Mutating a nanobody against an Aspergillus inhibitor I9 domain-containing protein

The target was an inhibitor I9 domain-containing protein from Aspergillus, possibly a single domain of it.

Target sequence: MTSSVSIRFKSLEAFEKNNDAVMKIIREIGGTDKFVATKSFPPAYSHWALSQEAIDKLKALDGVVVQVSAEDDEDLPV

Starting nanobody, numbered sequentially rather than by an antibody scheme: QVQLQESGGGLVQAGGSLRLSCKASGIKVRYSLTTWYRQAPGKERELVALITDGGDANTVDSVKGRFTISRDNVQNTVYLEMNNLKPEDTAVYYCNANDFRTLLSYWGQGTQVTVSS

Folding the sequences together gives this model.
Amino acid sequence: MTSSVSIRFKSLEAFEKNNDAVMKIIREIGGTDKFVATKSFPPAYSHWALSQEAIDKLKALDGVVVQVSAEDDEDLPV
Amino acid sequence: QVQLQESGGGLVQAGGSLRLSCKASGIKVRYSLTTWYRQAPGKERELVALITDGGDANTVDSVKGRFTISRDNVQNTVYLEMNNLKPEDTAVYYCNANDFRTLLSYWGQGTQVTVSS
Repeated sequence: MTSSVSIRFKSLEAFEKNNDAVMKIIREIGGTDKFVATKSFPPAYSHWALSQEAIDKLKALDGVVVQVSAEDDEDLPV
Repeated sequence: QVQLQESGGGLVQAGGSLRLSCKASGIKVRYSLTTWYRQAPGKERELVALITDGGDANTVDSVKGRFTISRDNVQNTVYLEMNNLKPEDTAVYYCNANDFRTLLSYWGQGTQVTVSS
């Protein structure tokens, strides 16, 4: 089961410290055929189809924020 | 075989300019997040500038208005144009690329920039 997520960093320091770990987690556990960096600085990543295991590991990284969307439901509760 | 090669460093007087190049082979910069870091003697490596796969370029505040990052997808090269250089810009400058197709990360070996008074 996978979920659509966006991943962002709370600060430039968090990006410097954790970006390599973010990429490693996604490559080894989650994987996706779609990856998009946003205009933000530090960059945010979106359109990942990640397993819950990958999401949990990303959330454990200090300063990494994962926002999860429901799969196949583009209308998120407000 | 993936390789990032930095070039364009050297010795320059304060107020001068240099353009660094990061030429990639084995990956495409158009599908990568490419970042310039620098490391001065006795200091930790720090972020300087980045350009996303979508072409969105950003620099850190300490170099804003003086440094510009850009990309040439045909030459497969990312540039760091450095103007109004100051002695505190003296460092080894490194290119890092995160290839979004494989999610692998690559580093160049660095190029020395030395700014004299």

Every structure and binding outcome described here was computed, and none was measured.

Round 1 tested T52V/S105R on the starting design. The binder's Thr52, in CDR2, lay against target Ala37, and Ser105, in CDR3, grazed target Asp20. The variant was predicted to bind far more weakly than the start. It had no reliable placement on the target, and neither mutation could be singled out.

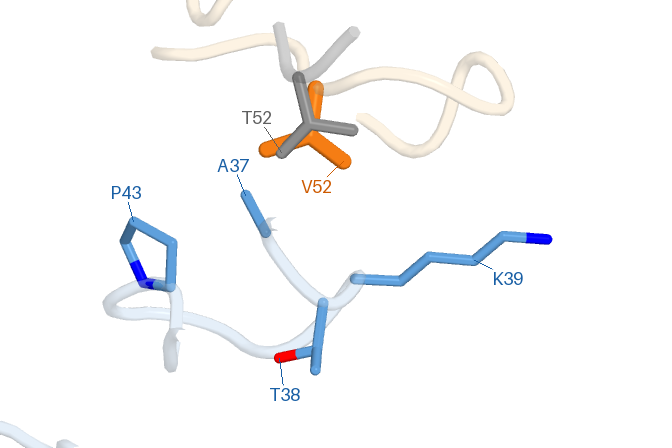
T52V near target Ala37, Thr38, Lys39 and Pro43, with the old side chain gray, the new one orange and target residues blue. Each close-up shows one of several predicted models, with close polar atoms joined by dashes; a bond that most other predictions lack is treated as absent in the text.

Round 2 made T102Y in CDR3, where threonine only brushed target Arg27. With this mutation, the modelled grip was worse. No dependable binding geometry emerged, so the contacts offered no explanation.

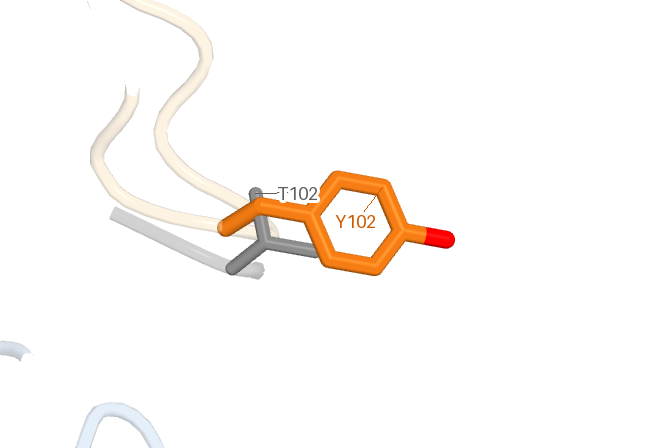
T102Y, with no target residue close enough to draw.

Round 3 combined T52D/L103A. Thr52 touched target Ala37, while Leu103 in CDR3 nestled against target Ile26, Arg27, Phe35 and Trp48. Once both were made, the predicted interaction was severely undermined and its geometry became uncertain. Alanine may have left a largely hydrophobic patch uncovered, and aspartate may have been poorly suited to a nonpolar neighbor.

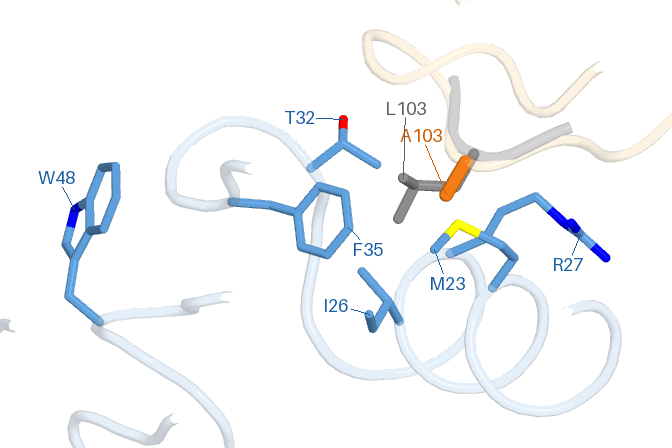
L103A among target Met23, Ile26, Arg27, Phe35 and Trp48.

Round 4 tried L33P/L50I/D56W/L103N. Leu33 in CDR1 and Leu50 in CDR2 both contacted target Phe15 and Pro43, with Leu50 also reaching Phe41. Asp56 rested on target Lys39, and Leu103 covered its hydrophobic patch. Far weaker binding than the start was expected, with no credible complex. Disturbing so much nonpolar packing together was a plausible cause.

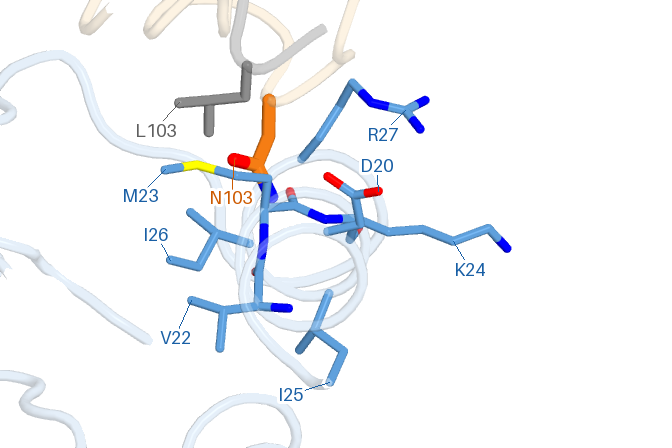
L103N overlaid on the earlier design's pose, near target Met23, Ile26 and Arg27.

Round 5 made F100M in CDR3, where phenylalanine met target Met23, Phe35, Ala37 and Tyr45. The modelled binder gripped the target better and became the current lead. Met100 kept those partners except Ala37, while binder Leu33 traded target Phe15 for Tyr45. A flexible, unbranched side chain may have fitted this hydrophobic surface more easily than a rigid ring.

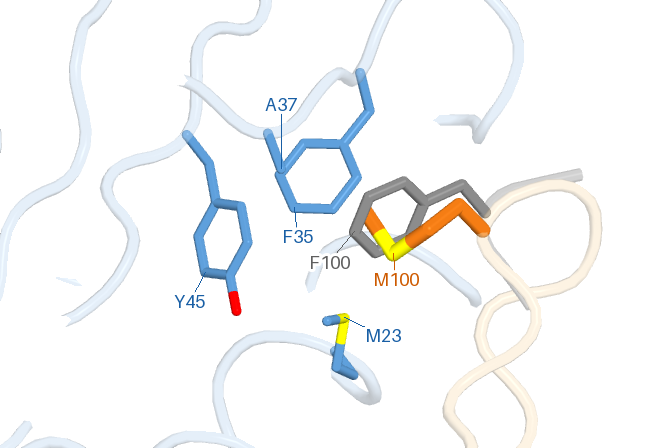
F100M beside target Met23, Phe35, Ala37 and Tyr45.

Round 6 added T52Y/D56N/T102N/L103H to that lead. Thr52 and Asp56 touched target Ala37 and Lys39, and Thr102 skimmed target Arg27 and Thr32. Leu103 now lay against target Met23, Ile26, Arg27, Thr32 and Phe35, with a backbone hydrogen bond to Arg27. The mutations badly undermined the computed interaction, leaving its arrangement unresolved. A polar histidine replacing the well-packed leucine was one suspect.

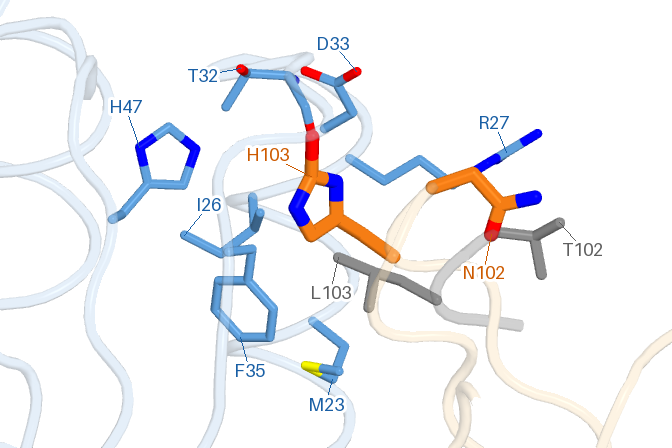
L103H/T102N near target Met23, Ile26, Arg27, Thr32 and Phe35.

Round 7 tested L104Y, at a CDR3 leucine that leaned on target Arg27. Predicted binding was on par with the current lead, which was kept. Tyrosine leaned on the same arginine, suggesting that either large side chain could cover it.

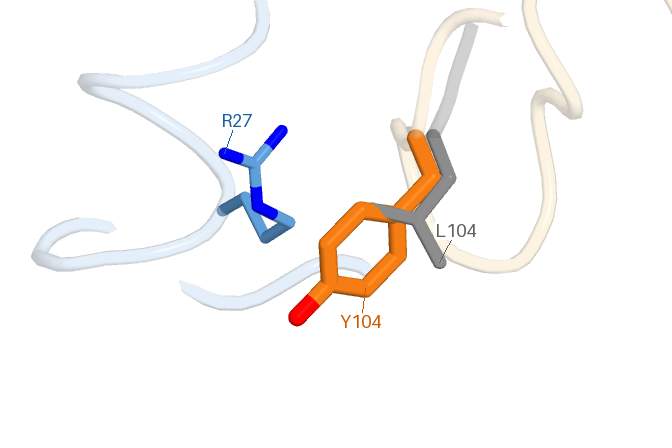
L104Y beside target Arg27.

Round 8 tried N58K/L103F/L104P/S105N. Asn58 in CDR2 contacted target Phe41, Leu103 occupied its patch, Leu104 touched target Arg27, and Ser105 lay at the edge of target Asp20. The modelled grip was far worse, with no trustworthy placement. Proline may have distorted CDR3, or phenylalanine may have crowded the patch.

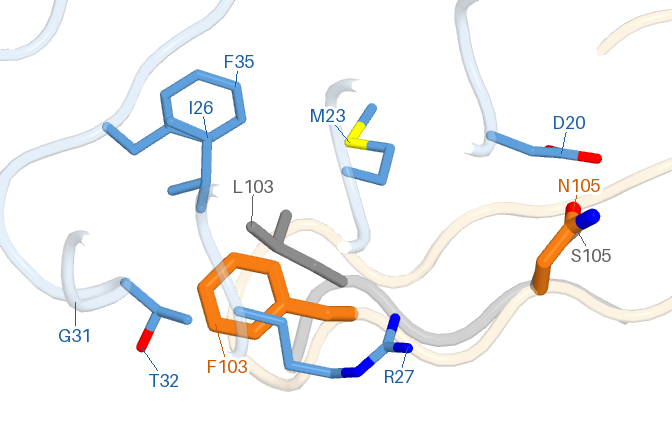
L103F/S105N overlaid on the earlier design's pose, near target Asp20, Met23, Arg27 and Phe35.

Round 9 made M100L, replacing the methionine that packed against target Met23, Phe35 and Tyr45. This weakened the predicted interaction. Leucine only grazed target Met23, Phe35 and Ala37, so in this setting its shorter, branched shape seemed to fill the space less well.

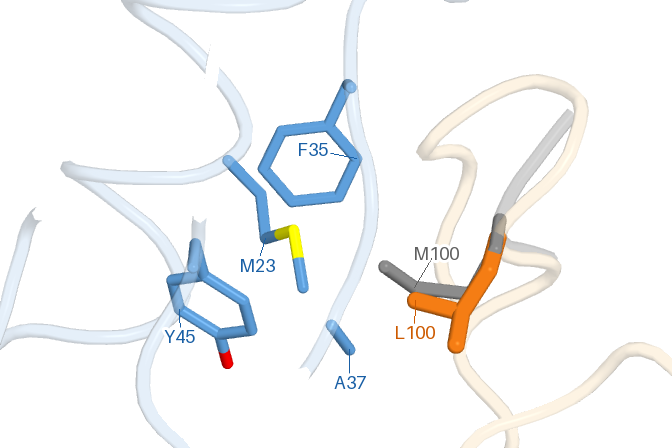
M100L near target Met23, Phe35, Ala37 and Tyr45.

Round 10 paired L33V/T59W. Leu33 rested against target Pro43 and Tyr45, and Thr59 in CDR2 just reached target Phe41. The variant was expected to bind far more weakly than the current lead and could not be placed with confidence. Lost reach at position 33 or added bulk at 59 could have been responsible.

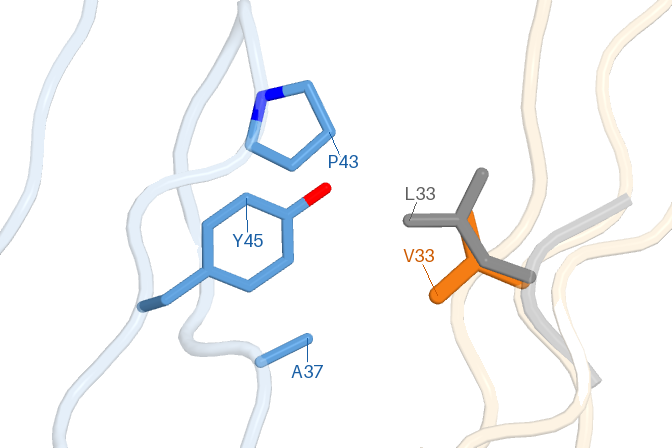
L33V near target Ala37, Pro43 and Tyr45.

Round 11 tested N58E, at the asparagine lying against target Phe41. With it, the computed grip was far worse and no clear binding mode remained. The loss belonged to this one mutation in this background, but the contacts did not reveal why.

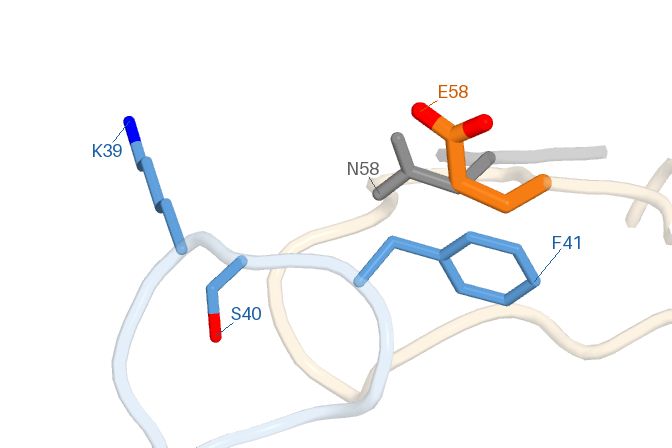
N58E near target Lys39, Ser40 and Phe41.

Round 12 combined K28L/N98L. Lys28 in CDR1 had no persistent target contact, and Asn98 in CDR3 touched target Met23. Once both were made, the predicted interaction was greatly weakened and its orientation was uncertain. Leucine would ordinarily suit a methionine neighbor, so polarity alone did not account for this.

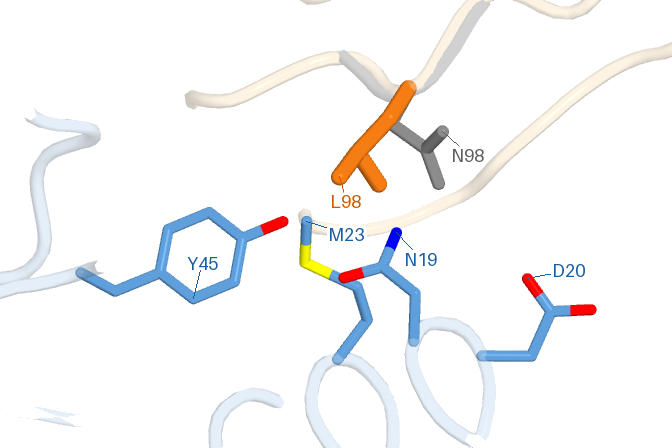
N98L overlaid on the earlier design's pose, near target Asn19, Asp20, Met23 and Tyr45.

Round 13 tried T52F/N98I, at the residues touching target Ala37 and Met23, respectively. The variant was predicted to bind more strongly and became the current lead, with Met100 retained. Phe52 spread across target Ala37, Thr38, Lys39 and Pro43, while Ile98 stayed on Met23. Binder Asp56 gained a salt bridge to target Lys39, and framework Tyr37 met target Glu16. On the other side, binder Glu44 approached the like-charged target Glu13, binder Leu33 loosened from Pro43 and Tyr45, and binder Leu47 left target Leu12. Broader nonpolar packing and the salt bridge probably outweighed these costs, although neither mutation was tested alone.

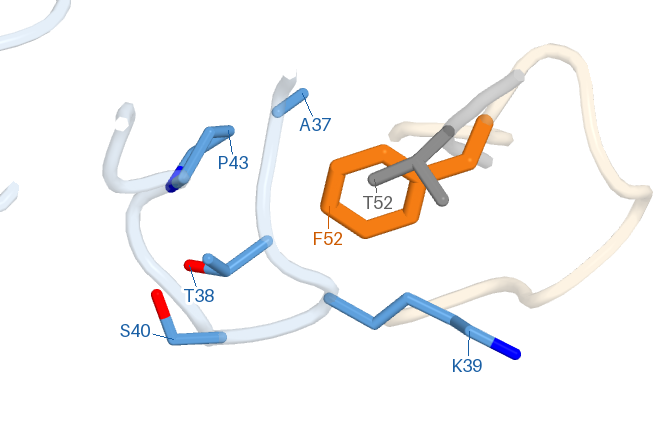
T52F beside target Ala37, Thr38, Lys39 and Pro43.

Round 14 added L50Y/S105A to the new lead. Leu50 packed against target Phe41 and Pro43, and Ser105 now hydrogen-bonded to target Asp20. The modelled grip was far worse, without a convincing complex. Alanine removed a hydroxyl able to bond with the aspartate, and tyrosine may have been too large for leucine's space.

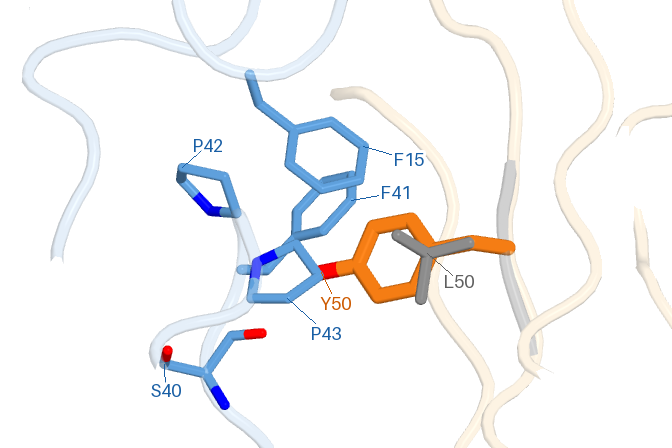
L50Y overlaid on the earlier design's pose, near target Phe15, Phe41 and Pro43.

Round 15 tested T59I/R101W/L104T/S105N. Thr59 and CDR3 Arg101 made glancing contact with target Phe41 and Thr32, respectively, while Leu104 covered target Arg27 and Ser105 bonded to target Asp20. The predicted interaction was sharply undermined, and no firm placement was found. Reduced cover of Arg27 or altered bonding to Asp20 may have contributed.

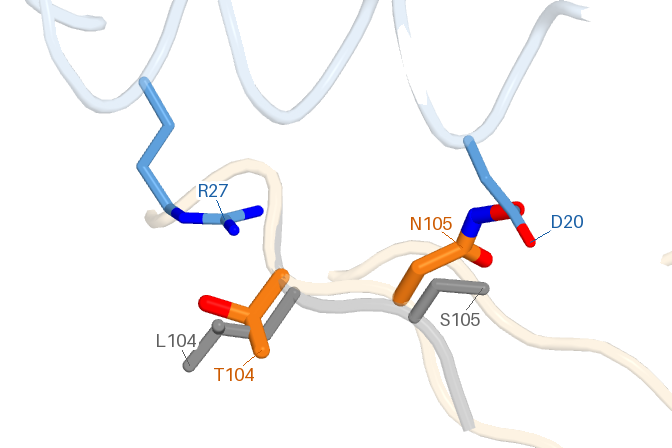
S105N/L104T near target Asp20 and Arg27.

Round 16 made K28T, at the lysine with no lasting target contact. Weaker binding than the current lead was expected. Threonine also stayed clear of the target, and binder Arg101 gained a backbone hydrogen bond to target Thr32, so the contacts did not explain the decline. An indirect effect on CDR1 shape or overall charge was possible.

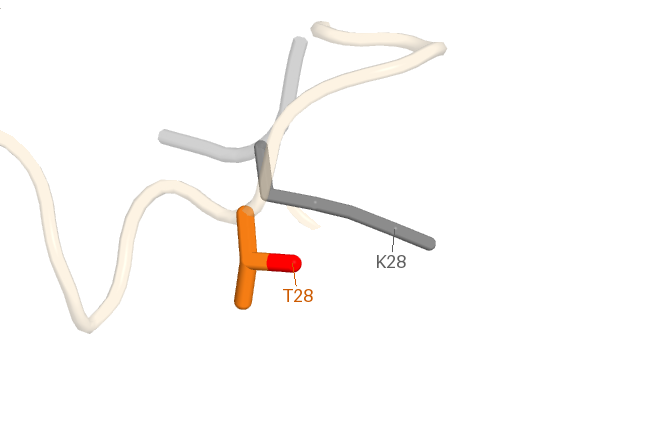
K28T, with no target residue near enough to be shown.

Round 17 tried L33F/L50F/N58I/L104A. Leu33 brushed target Pro43 and Tyr45, Leu50 and Asn58 shared target Phe41, and Leu104 lay on target Arg27. The computed grip was far worse, with the binder's position left in doubt. Two new rings may have crowded the region around target Pro43, while alanine offered Arg27 little cover.

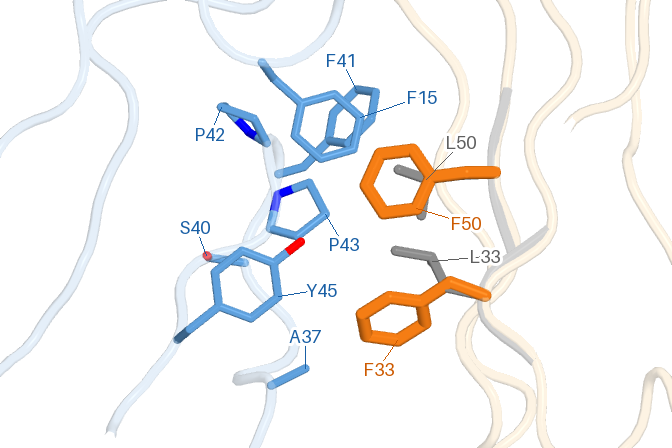
L50F/L33F overlaid on the earlier design's pose, near target Phe15, Phe41, Pro43 and Tyr45.

Round 18 combined D53N/N58E/M100L/L104Y. Asp53 in CDR2 had no regular target contact, while Asn58, Met100 and Leu104 touched target Phe41, Phe35 and Arg27, respectively. Once these were made, the predicted interaction was strengthened, and the variant became the current lead. Asn53 remained off the target, Glu58 kept Phe41, Leu100 moved to Ala37, and Tyr104 kept Arg27. Binder Leu33 regained packing with target Pro43, and binder Arg101 formed a backbone hydrogen bond to target Thr32. Individually, on an earlier lead, N58E had been very unfavorable, M100L unfavorable and L104Y neutral. Their effects therefore seemed to depend on context, perhaps on Phe52 and Ile98 or on D53N offsetting the added negative charge.

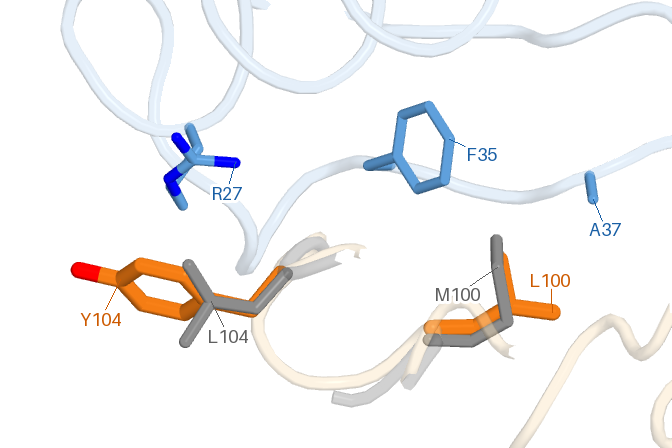
M100L/L104Y near target Arg27, Phe35 and Ala37.

The best design overall carried T52F/D53N/N58E/N98I/F100L/L104Y. It was predicted to bind far better than the start, with moderate confidence in the interface.

Final sequence: QVQLQESGGGLVQAGGSLRLSCKASGIKVRYSLTTWYRQAPGKERELVALIFNGGDAETVDSVKGRFTISRDNVQNTVYLEMNNLKPEDTAVYYCNAIDLRTLYSYWGQGTQVTVSS

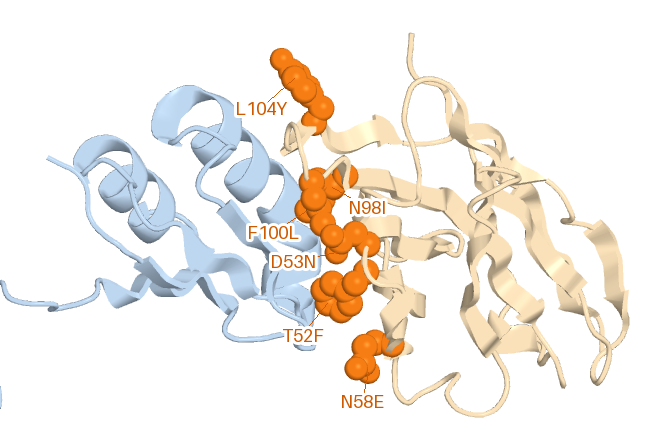
The whole final complex, with the target pale blue, the binder pale orange and side chains that differ from the start as orange spheres.

The predictions favored nonpolar cover of two target regions. Around target Met23, Ile26 and Phe35, the binder used Leu103, with Ile98 also on Met23 and methionine or leucine nearby at 100, depending on context. Around target Lys39, Phe41 and Pro43, it used Leu33, framework Leu47, Leu50 and Phe52. Leucine or tyrosine at binder position 104 covered target Arg27. Polar contacts supported this packing: binder Asp56 paired with target Lys39, binder Ser105 and Trp107 bonded to target Asp20, and backbone hydrogen bonds linked binder Leu47, Arg101 and Leu103 to target Glu16, Thr32 and Arg27, respectively.

The predictions argued against replacing binder Leu33, Leu50, Leu103 or Ser105, although each was only changed alongside other residues. They also disfavored tyrosine at 102 and threonine at 28. Added bulk or hydrophobicity was no general remedy, since variants with Tyr52 or Leu98 fared poorly while the one pairing Phe52 with Ile98 improved. Glutamate at 58 was favored only within the final combination.